Fitting a two-helix minibinder to a response regulator

Nonpolar side chains are rewarding to bury, but charged ones are costly to pull away from water, and this site on a response regulator from Geminicoccus had both kinds close together. Proline, isoleucine, leucine and methionine lay beside aspartates and a short strand. A binder had to cover the greasy surface while accommodating the polar groups around it.

Target sequence: MTLGSAELVILLVEDDPIILLDTSMTLHRLGAGRVDAALTLAEAEAFVNRQRPTVAVMDIELRDGTSFPLADRLQREGTACVFTTGHGAELPIPPDLKDLPIIAKPYDPEQLLLVLKPYLDRKAS

Starting design, a 63-residue minibinder: SNESDDTRLAITIEALDEIDEILEELENAPDADSPEGRERIEHYRRLKEEFEAFKAYLEALRQ

Backbone model:
């Protein structure tokens, strides 16, 4: 299974640089047109300010806070959002965000592709 | 853009630093010479080689 299009803009927000880089490189190999990779919420916000992503995949907890405010902003702007989470206790998810997909870490690229595939298919319609 | 490549380079450098720390820890662990320990070490060594090649590619783009 491959990602379909140069028009897909993926924002990845992940504070583990190994995971962030490995996932970004894998998505490029699978055909993603653009991957904006951010280690922090501040970096992610800078990317979003310059260009709205098609989809955002975000750790719930990052070194500079939670991704909840960014996810709320992105939803209002029409971006599809997916959370990732590590092992351990789950933070209370705000009611407005509780229905967003959550992927547990560690995940592999095929798992991420399955979550992203509906957005690729919408582009084709 | 040049900003995106600068950001990727910074992330790559940070990832390589973390891999070095992980490798040091794994290589000094009591189970380093077990089959599982050797597999984890080899995994991170292959990943390090891949990230070093990507770093060199990004550095060449910044000419």
């Amino acid at each position: 299974m491959t990602l379909g299009s140069a028009e897909l803009v993926i924002l990845l927000v992940e504070d583990d640089p190994i995971i962030l880089l490995d996932t970004s490189m894998t998505l490029h190999r699978l055909g993603a047109g653009r991957v904006d990779a951010a280690l922090t919420l501040a970096e992610a916000e800078a990317f979003v300010n310059r260009q709205r992503p098609t989809v955002a995949v975000m750790d719930i907890e990052l070194r500079d806070g939670t991704s909840f405010p960014l996810a709320d902003r992105l939803q209002r702007e029409g971006t599809a959002c997916v959370f990732t989470t590590g092992h351990g206790a789950e933070l209370p998810i705000p009611p407005d965000l509780k229905d967003l997909p959550i992927i547990a870490k560690p995940y592999d690229p095929e798992q991420l592709l399955l979550v992203l595939k509906p957005y690729l298919d919408r582009k084709a319609s | 853009s040049n900003e995106s490549d600068d950001t990727r380079l910074a992330i790559t450098i940070e990832a390589l630093d973390e891999i070095d720390e992980i490798l040091e820890e794994l290589e000094n662990a009591p189970d380093a010479d077990s089959p599982e320990g050797r597999e984890r070490i080899e995994h991170y060594r292959r990943l390090k080689e891949e990230f070093e090649a990507f770093k060199a590619y990004l550095e060449a783009l910044r000419q």

The binder's first helix lay across target residues P17, I18, L20 and L21, reaching as far as A37, L39 and F47. Its second helix rested against the target's I18, L21, D22 and M25. A script chose the edits, making each mutant from the best design so far, which also served as the comparison. All structures and effects on binding here were computed, not measured.

1. E50M sharply reduced predicted binding. In the second helix, the binder's E50 had touched target M25 and formed a salt bridge with target R29, although it also sat near the like charge of D22. Methionine removed both the attraction and the repulsion, and the mutant could not be placed reliably on the target. A polar side chain may suit this spot better, but without a dependable structure the cause remained uncertain.

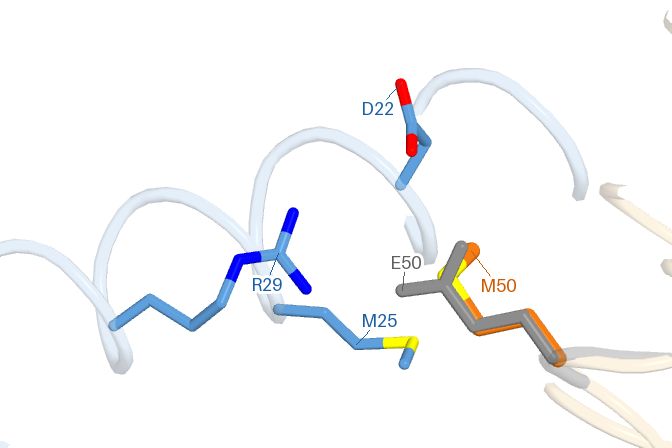
E50M laid onto the earlier design's pose near target D22, M25 and R29, with the old side chain gray, the new one orange and target residues blue. These views use one predicted model apiece and draw its polar contacts as dashes; the text goes by what most predictions agree on, which may be fewer bonds.

2. T7H improved predicted binding. The threonine, early in the first helix, had rested against target F47. Histidine kept that contact and added a hydrogen bond to the backbone of target A37, probably because its longer side chain could carry a polar group as far as the strand. The mutant became the best design so far.

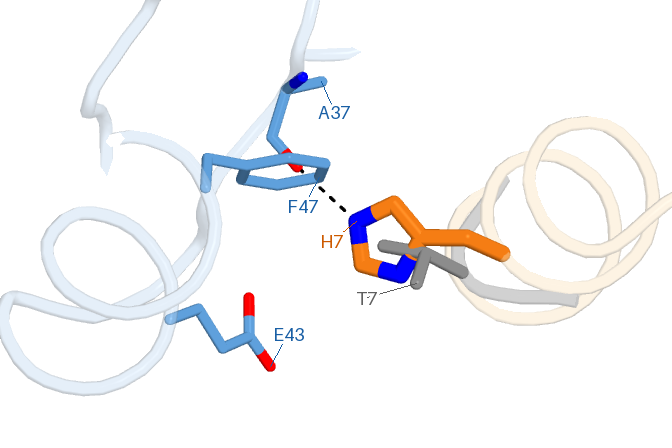
T7H beside target A37, E43 and F47.

3. With A15M, predicted affinity was much lower. The binder's A15, in the middle of the first helix, had nestled against target P17 and I18, and no trustworthy pose emerged with methionine there. Alanine lets a helix approach very closely, so the likely problem was lack of room. The alanine stayed.

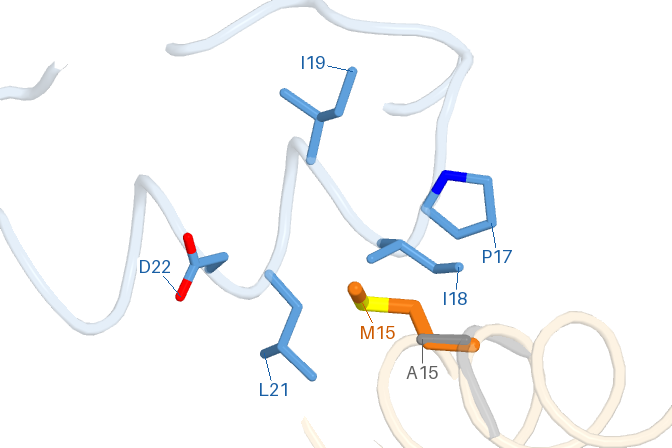
A15M laid onto the earlier design's pose, near target P17, I18, L21 and D22.

4. R8Y was expected to help a great deal. The arginine in the first helix had only grazed target H28 and V35. Tyrosine lay against target L21, S24 and A37 and formed a hydrogen bond with the backbone of V35. A flat ring tipped with a hydroxyl seemed well suited to a place where nonpolar surface met exposed backbone. Y8 was carried forward alongside H7.

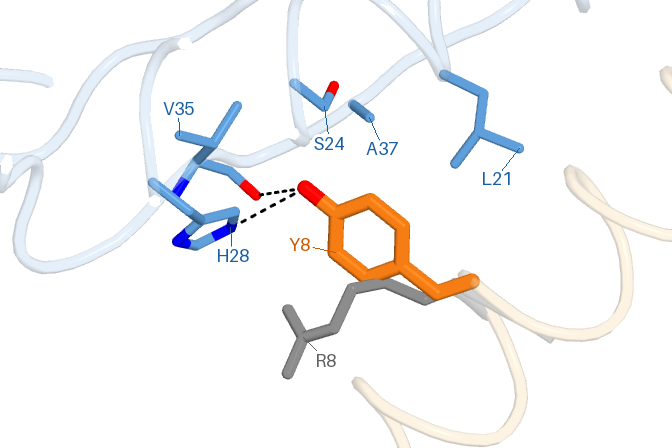
R8Y among target L21, S24, H28, V35 and A37.

5. Together, E18F and F51I were predicted to impair binding severely. The binder's E18 had contacted target P17 and I18 near the negative charge of D16, while F51, on the second helix, had spanned target I18, L21, D22 and M25. The mutant had no reliable pose. Trading that broad ring for a smaller, branched side chain could have been costly, as could the new ring at position 18, but the two effects could not be separated.

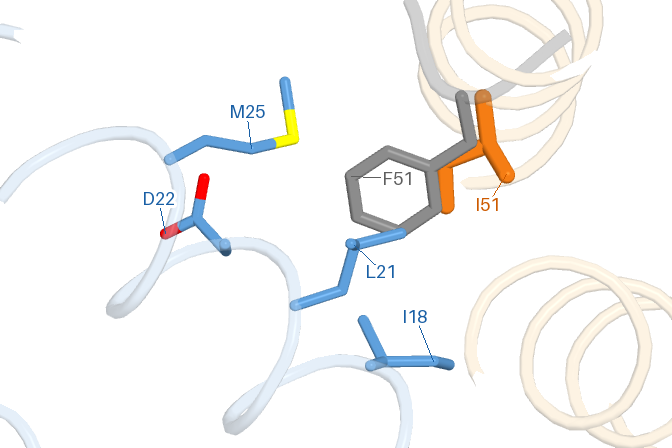
F51I with target I18, L21, D22 and M25.

6. Predicted binding also fell steeply with Y44F and E50L, both in the second helix. The binder's Y44 had only brushed target I18. E50 still touched target M25 near D22, but its salt bridge to R29 was already absent from the best design so far. Again no dependable pose was found. Both nonpolar replacements for E50 had now fared badly, which that salt bridge alone could not explain, and here the loss of the tyrosine hydroxyl may have contributed.

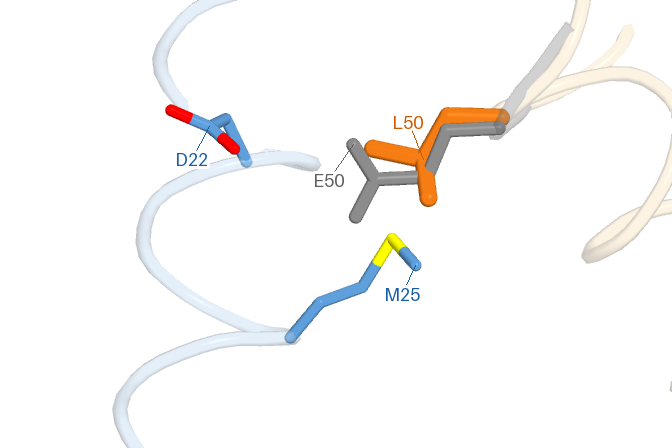
E50L laid onto the earlier design's pose beside target D22 and M25.

7. F51R lowered predicted affinity. Arginine formed a salt bridge with target D22 and still reached L21, but it gave up the phenylalanine's contacts with I18 and M25. Elsewhere, the binder's E3 gained a salt bridge with target R50, and the binder's E50 was no longer against target M25 or close to D22. The more favorable charges apparently did not make up for the lost nonpolar packing, so F51 was retained.

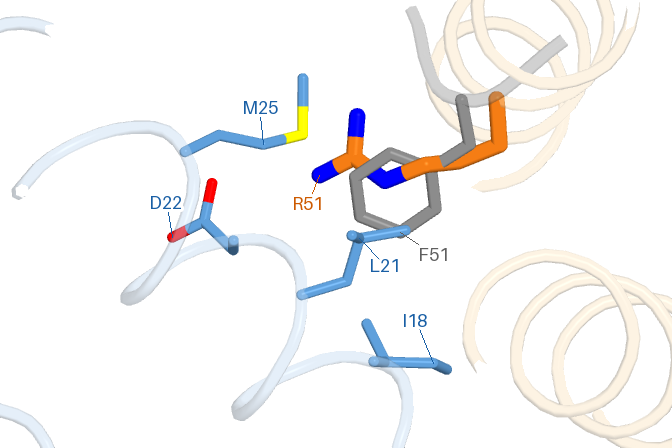
F51R facing target I18, L21, D22 and M25.

8. A15W was expected to hurt badly. The largest amino acid replaced the methyl group that had fitted against target P17 and I18, and the binder could no longer be positioned with any confidence. Tryptophan is rigid and methionine flexible, so their shared result suggested that size was the obstacle.

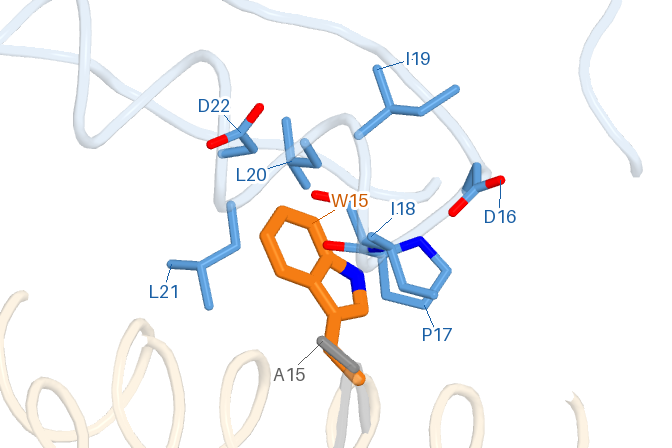
A15W laid onto the earlier design's pose, with target residues D16 through D22.

9. The pair H7N and T12W reduced predicted binding. In the first helix, asparagine preserved both the hydrogen bond to the backbone of target A37 and the contact with F47, while tryptophan touched target L21 just as threonine had. The binder's I11 even gained a contact with target P17, and its F54 reached target S24 and H28. These contacts did not explain the decline, and neither edit could be singled out. Both were dropped.

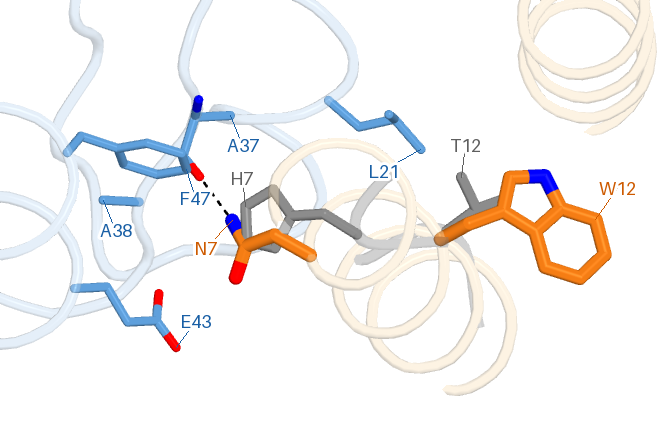
H7N and T12W with target L21, A37, E43 and F47.

10. Predicted affinity was lower with F54V. From the second helix, the phenylalanine had covered both target L21 and M25, whereas valine reached only M25. The shorter side chain presumably left part of this nonpolar patch uncovered.

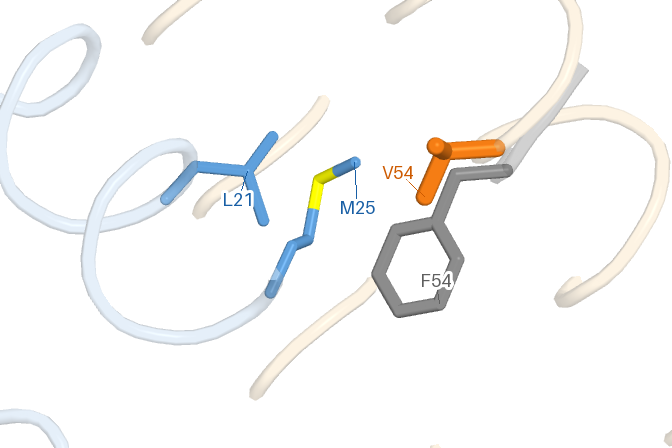
F54V next to target L21 and M25.

11. Combining E14L with F51L greatly reduced predicted binding. Leucine at position 14 touched target P17, as glutamate had, and the binder's I11 picked up a contact with P17 too. Leucine at position 51 held on to target L21 and M25 but lost I18 and D22. That shrinking footprint was a plausible cause, consistent with the other replacements of F51, although E14L could have shared the responsibility.

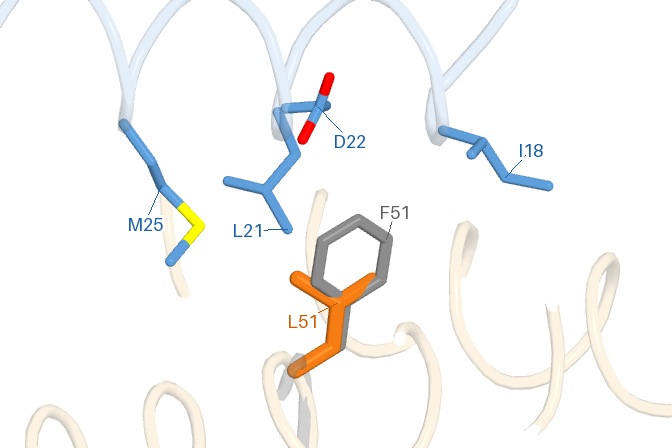
F51L against target I18, L21, D22 and M25.

12. E14M and R62L, made together, were predicted to improve binding. In the first helix, methionine kept the glutamate's contact with target P17 and extended to L39, putting a long, flexible, nonpolar chain against two nonpolar partners. Position 62, at the end of the second helix, had no lasting contact with the target before or after. The contacts made M14 the likelier contributor, but it was not tested alone. Both edits entered the best design so far.

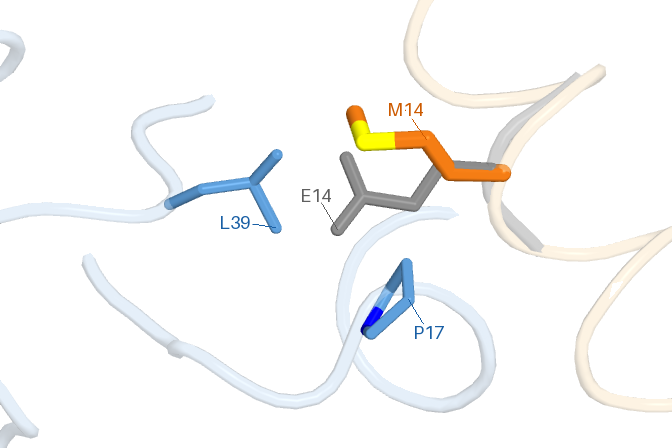
E14M beside target P17 and L39.

13. E18D left predicted binding essentially unchanged. The shorter aspartate still touched target I18 and still sat near the like charge of D16, but it no longer reached P17. That contact appeared to matter little, and because both side chains are acidic, the mutant did not test whether the nearby charge was a burden. E18 was kept.

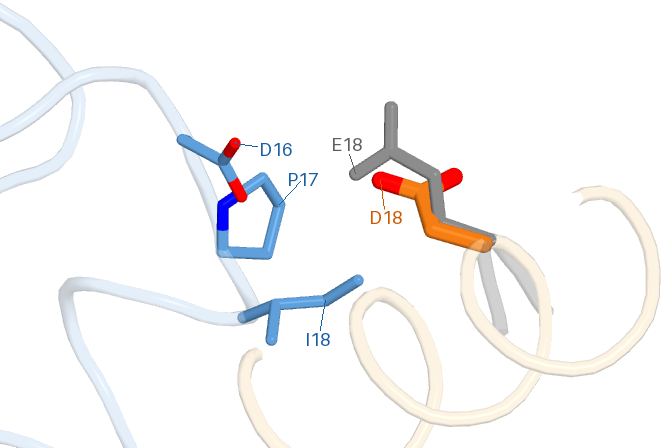
E18D near target D16, P17 and I18.

14. A15R was predicted to impair binding greatly. Where alanine had sat snugly on target P17 and I18, arginine yielded no credible pose, even with acidic target residues nearby. Flexible, aromatic and charged replacements had all given the same result, supporting the inference that the space was simply too tight.

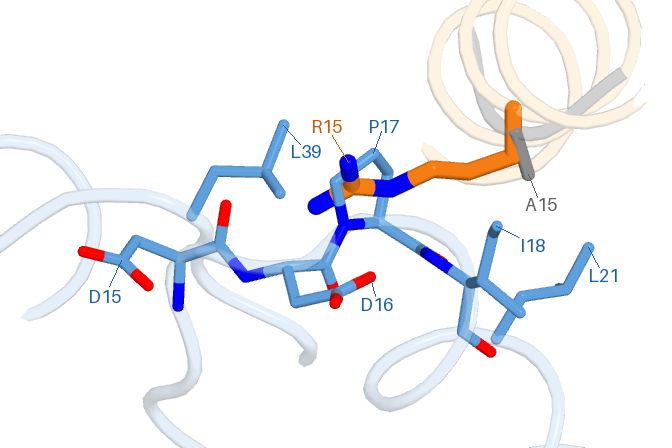
A15R laid onto the earlier design's pose, near target D15, D16, P17, I18 and L21.

15. I22E made no appreciable difference to predicted affinity. The binder's isoleucine, farther along the first helix, had made only glancing contact with target I18, and glutamate made no persistent contact at all. The position probably lay far enough toward the rim to tolerate a charge. The edit was not adopted.

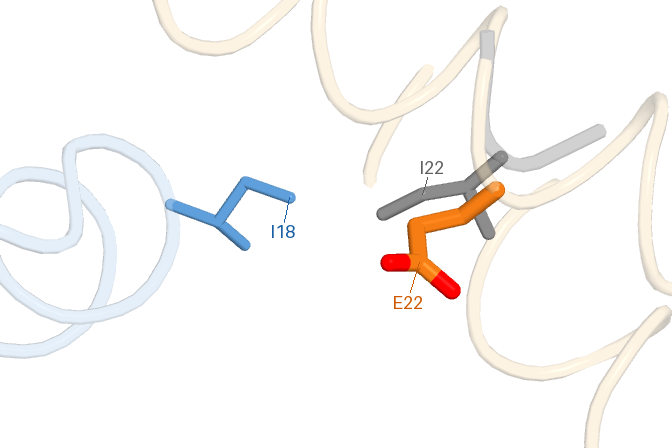
I22E with target I18.

16. With I11S, predicted binding was far weaker. The binder's I11 had pressed against target L20 in the best design so far, and against A37 and L39 as well in the starting design. The serine mutant lacked a reliable pose. A small polar group probably could not fill this nonpolar spot between the target's helix and strand.

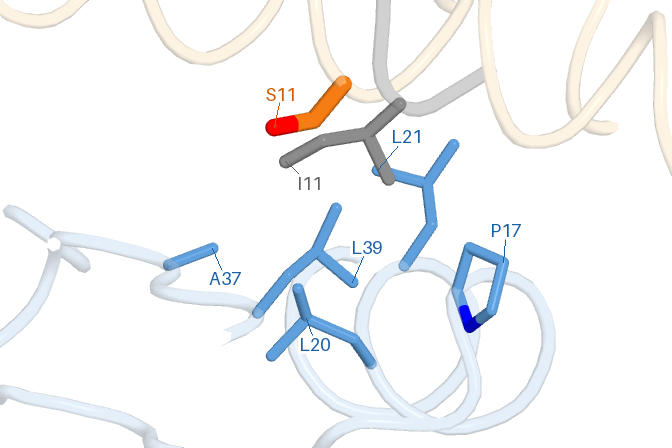
I11S among target P17, L20, L21, A37 and L39.

The best design overall came from mutant 12 and carried T7H, R8Y, E14M and R62L. Its predicted binding was much improved over the start, and its interface was modelled with confidence.

Final design: SNESDDHYLAITIMALDEIDEILEELENAPDADSPEGRERIEHYRRLKEEFEAFKAYLEALLQ

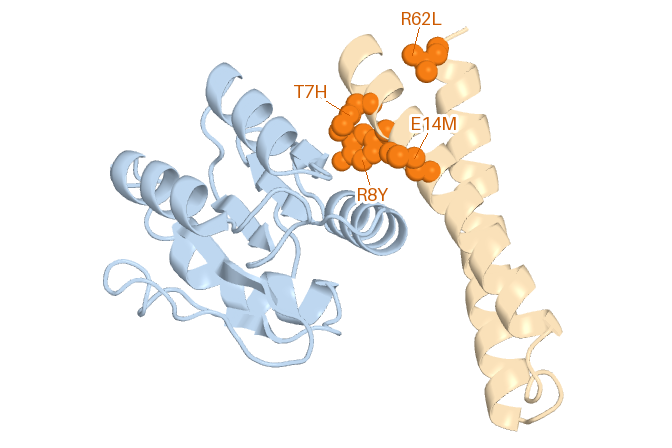
The whole final complex, with the target pale blue, the binder pale orange and the side chains that differ from the start shown as orange spheres.

For this target, the predictions favored close nonpolar packing with hydrogen bonds to the exposed strand. On the binder's first helix, that meant histidine at position 7 and especially tyrosine at 8, bonding to the backbone of target A37 and V35. It also meant a substantial nonpolar residue at 11 against target L20, a small alanine at 15 against P17 and I18 and, less certainly, methionine at 14 reaching L39. On the second helix, the predictions favored phenylalanines at 51 and 54 over target L21 and M25, and retaining glutamate at 50 for reasons the contacts left unclear. Binder position 18 accepted either acid, and position 22 tolerated a charge. The changes to avoid were adding bulk at 15, making 11 small and polar, making 50 nonpolar, and giving up either phenylalanine, even in exchange for a salt bridge.